Biochemist: The target is a bacterial acetyltransferase whose surface mixes charged, polar and greasy side chains. How does a 65-residue minibinder cover the greasy ones without stranding the charges? Here are the sequences.

Target: MIREFQISDTQIVMQLWIAGNEDAHSFIAKEYWQANFEEVEKQLLKADTFVYDLNGEIKGFIGLMDEYIAGIFVDKAYRSQGIGRQLLEYVKQLHSTLSLNVYQKNERALRFYRENGFTIVSKQNDEHTGEIEFTMIWNKNKVE

Starting binder: SGRLDLVTDEQWESFEEARARKLEEMRAAGKSEDEATEDGVIAVHERAREILTPEQKARFRAILR

The predicted pose of the binder on its target:
């Protein structure tokens, strides 16, 4: 069941966030994500965050800041069961446009977003990491 | 509303101004609402890259990711 984030979910959600970023972004030093852990935790309370709750256990979440997707994170043991797509479809009902940034080397995420109606609209170098990133957009009314 | 604590009010207003200006431009050029909205989002991303400090960019990558 997908529901709004509650403050009691914070520890689990932050565990998913740190583990997901470290796994998906092995080309970036782990210290980058660790250094930002406390700041992300603070901003989580201000974000529009939705969790996938499976019988009292959080198996994934999606974080939004307005129309921007801060990320979709799914418990590694529960990946490929459609949880990420369900979270994304949930927020598509709330917004007519969604946007995000994704590193070029994160091929799994690129494939996921392309399969779910996102298109690349810009490509830039992320100065801090030295990695190439894309900006992707989804529009409710866009025709394939 | 999606306002981040790590940007100034002036910077945030600049993002929203960039979006609004692009929307107006695209509508005046006869673009569809979908095209105007997309370009507005792109304009916000471009403006953010222009005016955020290196420290702000480093922190926002973790947040805006």

Structural biologist: The starting binder has no reliably predicted pose. Every structure and outcome here is computed, with no experiment behind it.

Biochemist: Suppose someone swaps in F15Y/I42L/K57R. Is that a predicted upgrade for binding?

Structural biologist: No, a downgrade. These conservative substitutions, one in each helix, leave the binder without a dependable pose, so contacts cannot explain the decline.

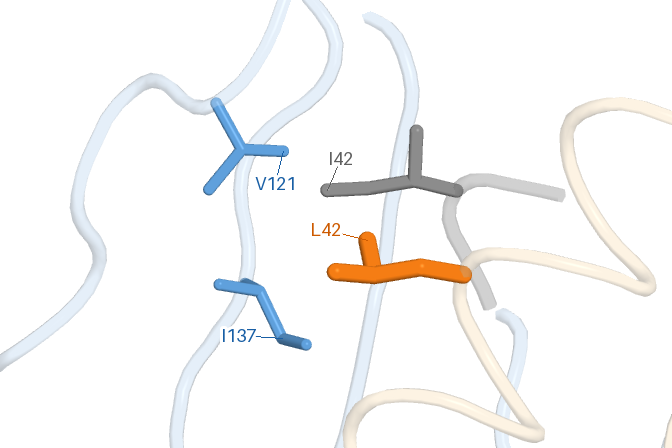
I42L beside target V121 and I137, with the old side chain gray, the new one orange and target residues blue. Only one of the repeated predictions is pictured each time, with dashes for its possible hydrogen bonds; only those that persist from model to model count as bonds in the text.

Biochemist: Would V41A be expected to mature affinity?

Structural biologist: No, predicted affinity erodes. Alanine trims a branched side chain in helix 2, but neither version docks convincingly, so the cause is unclear.

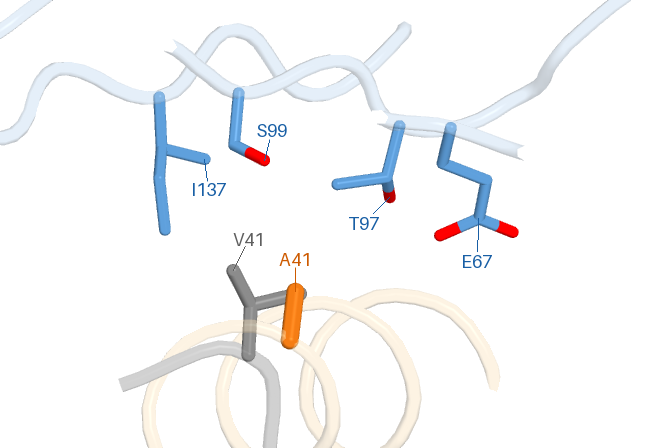
V41A with target E67, T97, S99 and I137.

Biochemist: Is E38H a predicted improvement on the starting binder?

Structural biologist: Yes, and it becomes the best design so far. A credible pose appears, with H38 in helix 2 resting against target I137 and V143. A largely neutral ring probably suits those hydrocarbon side chains better than a carboxylate does.

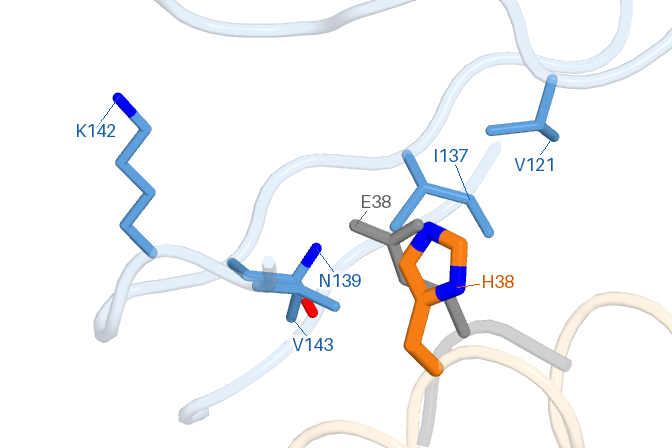
E38H with target V121, I137, N139 and V143.

Biochemist: True or false: adding L6W/D34G/I63M boosts predicted affinity.

Structural biologist: False; it goes down, and the pose becomes uncertain. Beforehand, binder L6 touches target Q43, D34 touches target N141, and I63 lies against target N21, H25 and F73. Any of the substitutions could be responsible.

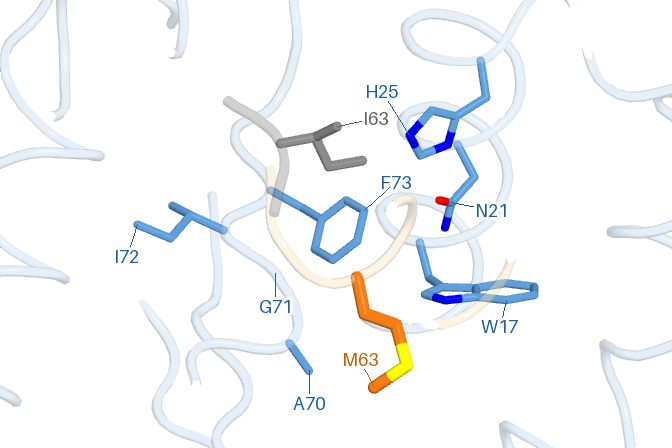
I63M laid onto the earlier pose, near target N21, H25 and F73.

Biochemist: Say whether L6K/A62V/I63F hurts or helps in the model.

Structural biologist: It hurts badly, leaving no trustworthy pose. Binder A62 and I63 in helix 3 had made backbone hydrogen bonds to target N101 and I72, respectively. Larger side chains might obstruct that close approach, though the new charge at position 6 could also matter.

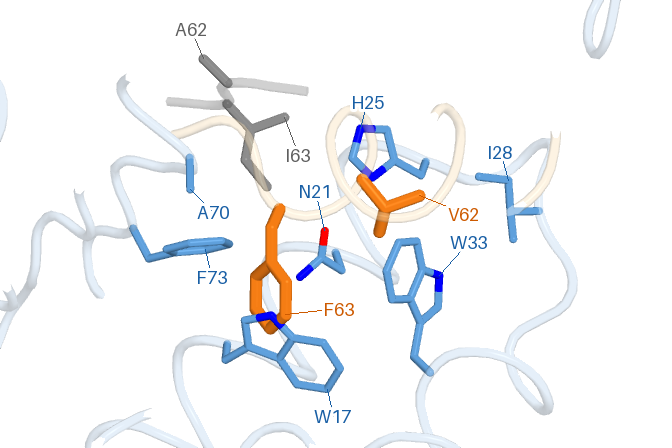
I63F and A62V laid onto the earlier pose, near target W17, N21, H25 and F73.

Biochemist: Does R49F improve predicted binding, or is it a liability?

Structural biologist: A liability. Phenylalanine keeps this helix 2 position against target Q124 but cannot make arginine's hydrogen bond to target T135. That loss seems to outweigh gains elsewhere, including a salt bridge from binder R65 to target E133.

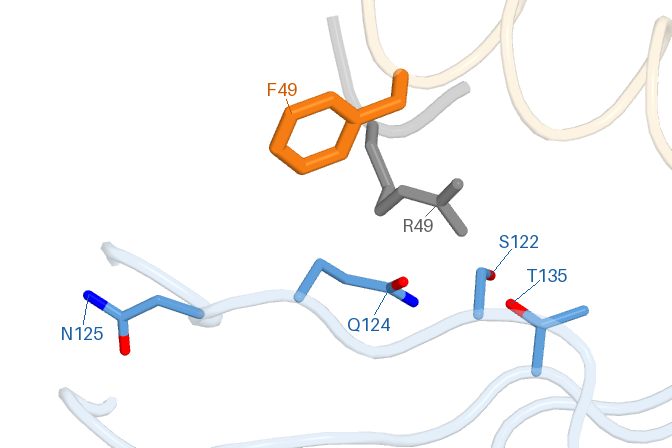
R49F with target S122, Q124 and T135.

Biochemist: Would L6I alone be a predicted upgrade?

Structural biologist: No, more of a wash, so leucine stays. Either isomer lies against target Q43 from the binder's N-terminal loop. A salt bridge between binder K57 and target E127 disappears at little apparent cost.

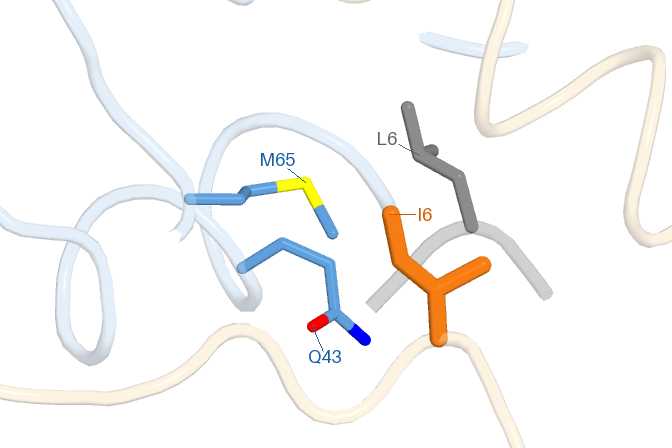
L6I with target Q43 and M65.

Biochemist: Would L4M/V7F/F60Y count as affinity-maturing in the model?

Structural biologist: Yes, and all three carry forward. Where L4 only grazes target Q43, M4 settles against Q43, A47 and M65. Unlike valine, F7 brushes target M65, which binder W12 now also contacts. In helix 3, Y60 stays against target Y68 but gives up M65 and a backbone hydrogen bond. Binder E16 also escapes the like charge of target D66. Better hydrophobic coverage is a plausible explanation, though no single substitution can take credit.

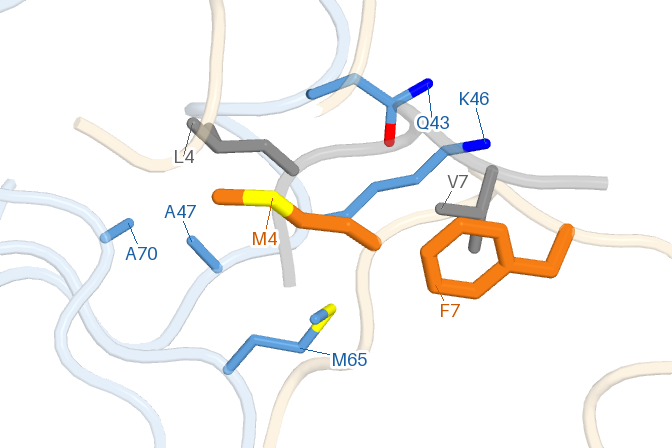
L4M and V7F with target Q43, A47 and M65.

Biochemist: Is R61P a predicted improvement over the best design so far?

Structural biologist: Yes, and it is kept. R61 in helix 3 surrenders salt bridges to target D126 and E133, while proline lies against target Y32. The backbone of binder R59 gains a hydrogen bond to Y32, and F7 closes onto target M65, although binder I63 and L64 lose some packing. Proline's rigid ring may suit the aromatic surface and set the neighboring backbone favorably.

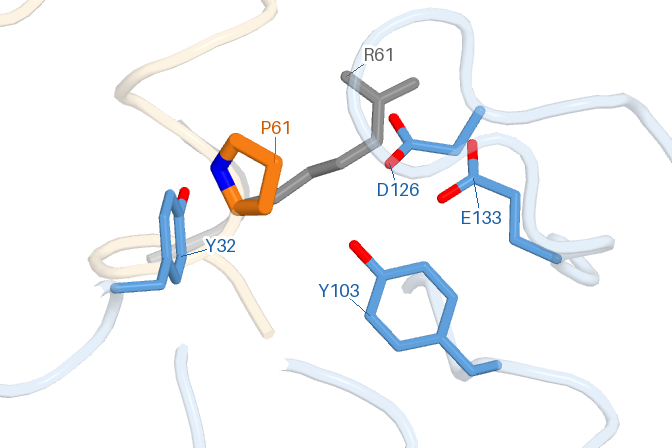
R61P with target Y32, D126 and E133.

Biochemist: True or false: D5Y raises predicted affinity.

Structural biologist: False; it falls sharply, and docking becomes unreliable. Loop residue D5 forms a salt bridge with target K46 and a backbone hydrogen bond to target Q43. Tyrosine removes the charge that presumably holds this stretch in place.

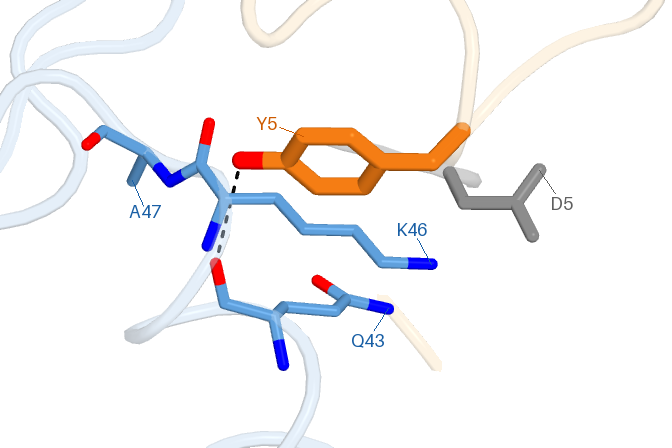
D5Y with target Q43, K46 and A47.

Biochemist: Does R3Y hurt or help the modelled binding?

Structural biologist: It hurts greatly, with no convincing pose left. Binder R3 pairs with target D66, and a neutral ring cannot replace that salt bridge. The loop appears to need complementary charges at both positions 3 and 5.

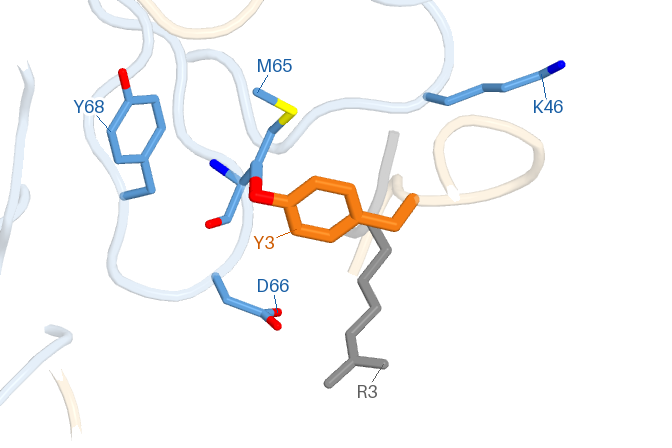
R3Y with target K46, M65, D66 and Y68.

Biochemist: Is D34N predicted to improve binding, or to be a liability?

Structural biologist: Neither; it's neutral, and aspartate stays. D34 in helix 2 hydrogen-bonds to target N141, whereas asparagine only skims target N139, K140 and N141. Binder H38 also loses touch with target V143. Neither the charge nor that particular hydrogen bond looks essential.

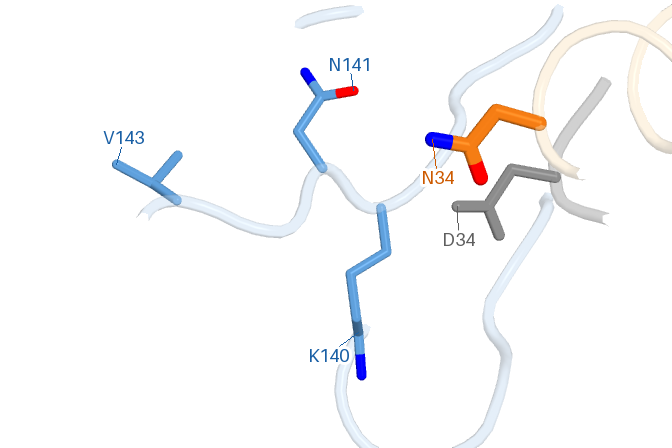
D34N with target K140, N141 and V143.

Biochemist: Suppose we swap in R59T. Is that a predicted upgrade?

Structural biologist: No, a steep downgrade, without a credible pose. R59 makes a salt bridge to target E39 while its backbone bonds to target Y32. Threonine lacks the reach and charge, and its branching may also unsettle helix 3.

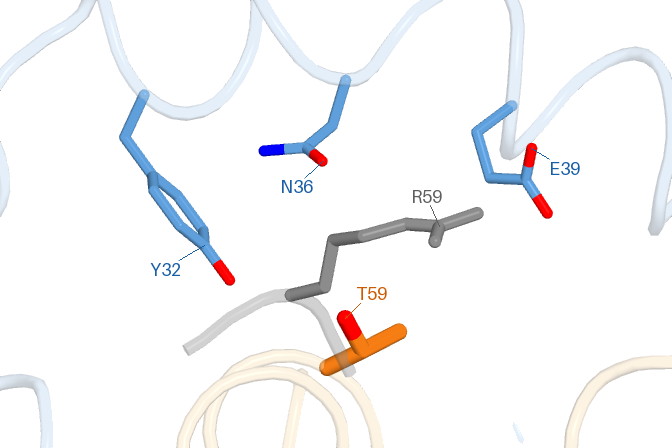
R59T laid onto the earlier pose, near target Y32, N36 and E39.

Biochemist: Would F7W/R59D/A62Y be expected to mature affinity?

Structural biologist: No, predicted affinity erodes severely and the pose is unresolved. Binder F7 had covered target M65. A62, by now seated differently, had nestled against target Y32, W33 and N36, with backbone hydrogen bonds to W17 and Y32. Tyrosine might crowd that spot, and aspartate at 59 might repel target E39, but the effects cannot be separated.

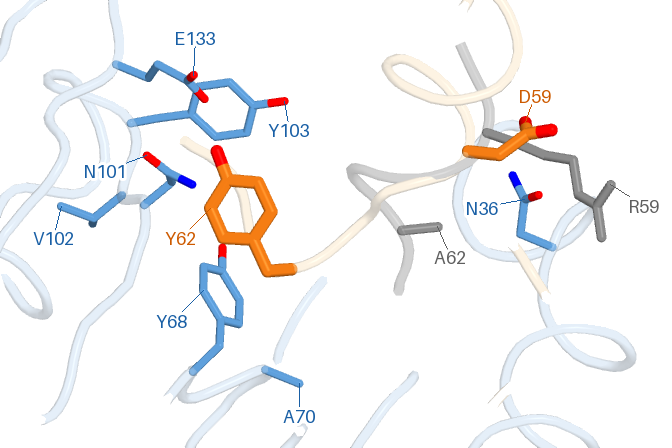
A62Y and R59D laid onto the earlier pose, near target N36, Y68, A70 and Y103.

Biochemist: Is D34I an improvement in the predictions?

Structural biologist: No, a big step backward, with no dependable pose. Isoleucine puts a branched hydrocarbon where aspartate meets target N141. Since asparagine is tolerated, the position probably needs a small polar side chain, charged or not.

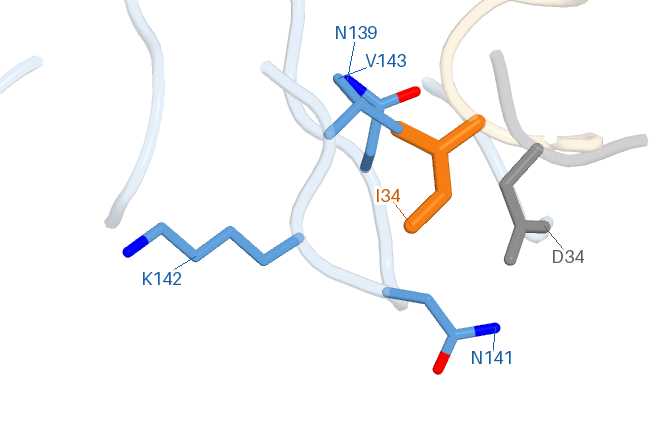
D34I laid onto the earlier pose, near target N139, N141 and V143.

Biochemist: True or false: R65A strengthens predicted binding.

Structural biologist: False; it weakens greatly, and the pose shifts. The binder's terminal arginine lies along target N101 and Y103 and pairs with E133. Alanine ends up by target I72, F73 and R79 instead. New contacts form, but binder W12 leaves target M65 and K57 loses target E127. The arginine seems to fix the binder's orientation.

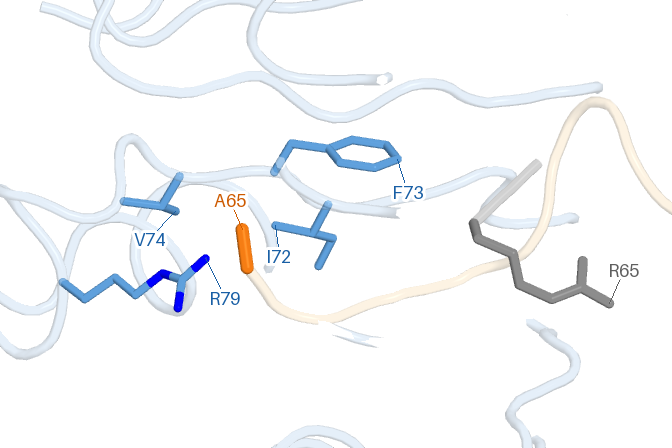
R65A with the old binder laid onto the new pose, near target I72, F73 and R79.

Biochemist: Say whether L6I/D39Y/I63L is predicted to hurt or help.

Structural biologist: It helps, and all three are kept. I6 contacts target Q43 and M65, just as leucine does. Y39 in helix 2 glances off target E144, where aspartate has no steady partner. L63 retains target Q43 and adds V40, perhaps a better hydrophobic fit. Binder H38 gains a hydrogen bond to target N139 and P61 reaches target T129, while A62 loses target W33. The gain belongs to the combination.

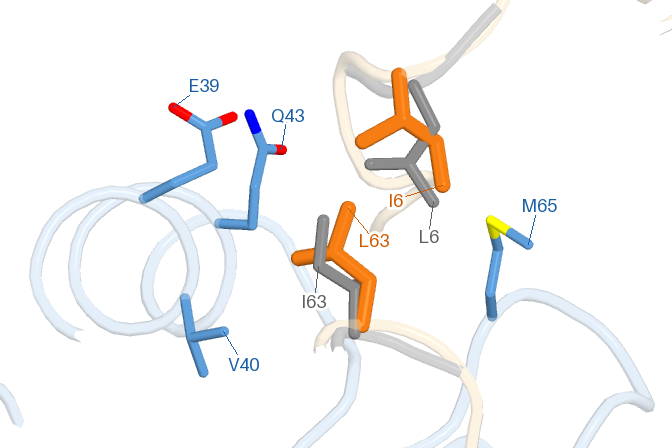
I63L and L6I with target V40, Q43 and M65.

Biochemist: Does the reversion I6L improve predicted binding, or is it a liability?

Structural biologist: Neither, so isoleucine stays. Both contact target Q43 and M65. This suggests the preceding gain comes from D39Y, I63L or both.

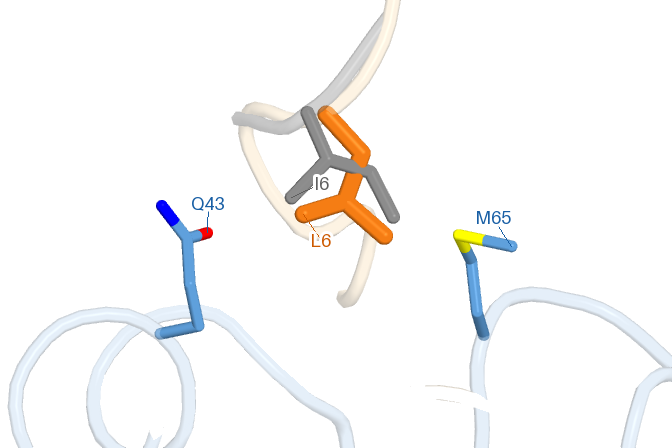
I6L with target Q43 and M65.

Biochemist: Would L64E be a predicted upgrade?

Structural biologist: No, a large downgrade, and the model cannot place the binder reliably. L64 in helix 3 lies against target Y68 and makes a backbone hydrogen bond to it. Glutamate probably pays heavily to shed water beside that ring.

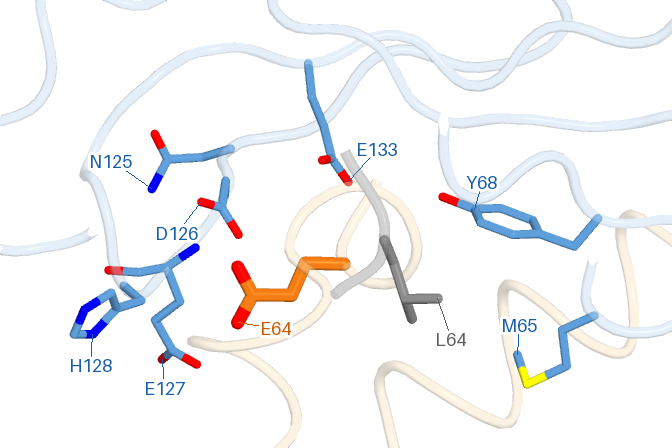
L64E laid onto the earlier pose, near target M65, Y68, D126 and E133.

Biochemist: Which design comes out best overall?

Structural biologist: The one carrying L4M/L6I/V7F/E38H/D39Y/F60Y/R61P/I63L. Its predicted binding is far better than the starting binder's, and its modelled interface is confident.

Final binder: SGRMDIFTDEQWESFEEARARKLEEMRAAGKSEDEATHYGVIAVHERAREILTPEQKARYPALLR

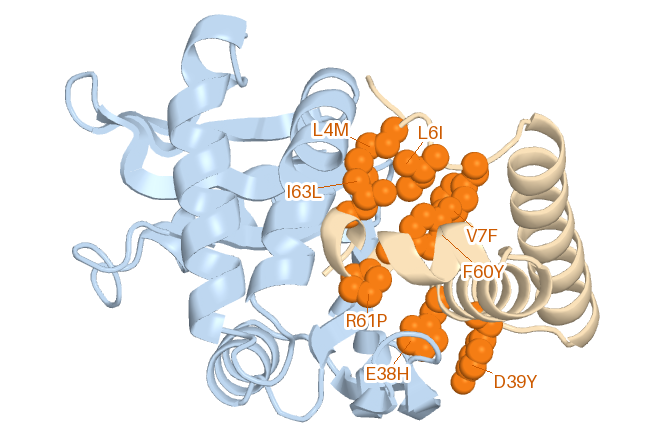
The final complex, with the target pale blue, the binder pale orange and side chains that differ from the start as orange spheres.

Biochemist: So what does this target want from a binder?

Structural biologist: The predictions favor hydrophobic packing flanked by matched charges. In the N-terminal loop, that means binder R3 opposite target D66 and D5 opposite target K46, with M4, F7 and either leucine or isoleucine at 6 gathered around target M65.

In helix 2, they favor histidine at 38 against target I137, N139 and V143, a small polar residue at 34, and arginine at 49 to hydrogen-bond with target T135.

At the C-terminal end, they favor proline at 61 against target Y32, and leucines at 63 and 64 against target V40 and Y68, respectively. Binder R59 pairs with target E39, and R65 with target D126 and E133. Alanine is the cautious choice at 62, though larger residues appear only in combinations.

Avoid removing the charges at 3, 5, 59 or 65, putting greasy side chains at 34 or 49, or placing an acid at 64. Salt bridges need judging individually, since giving up those at 61 accompanies better predicted binding.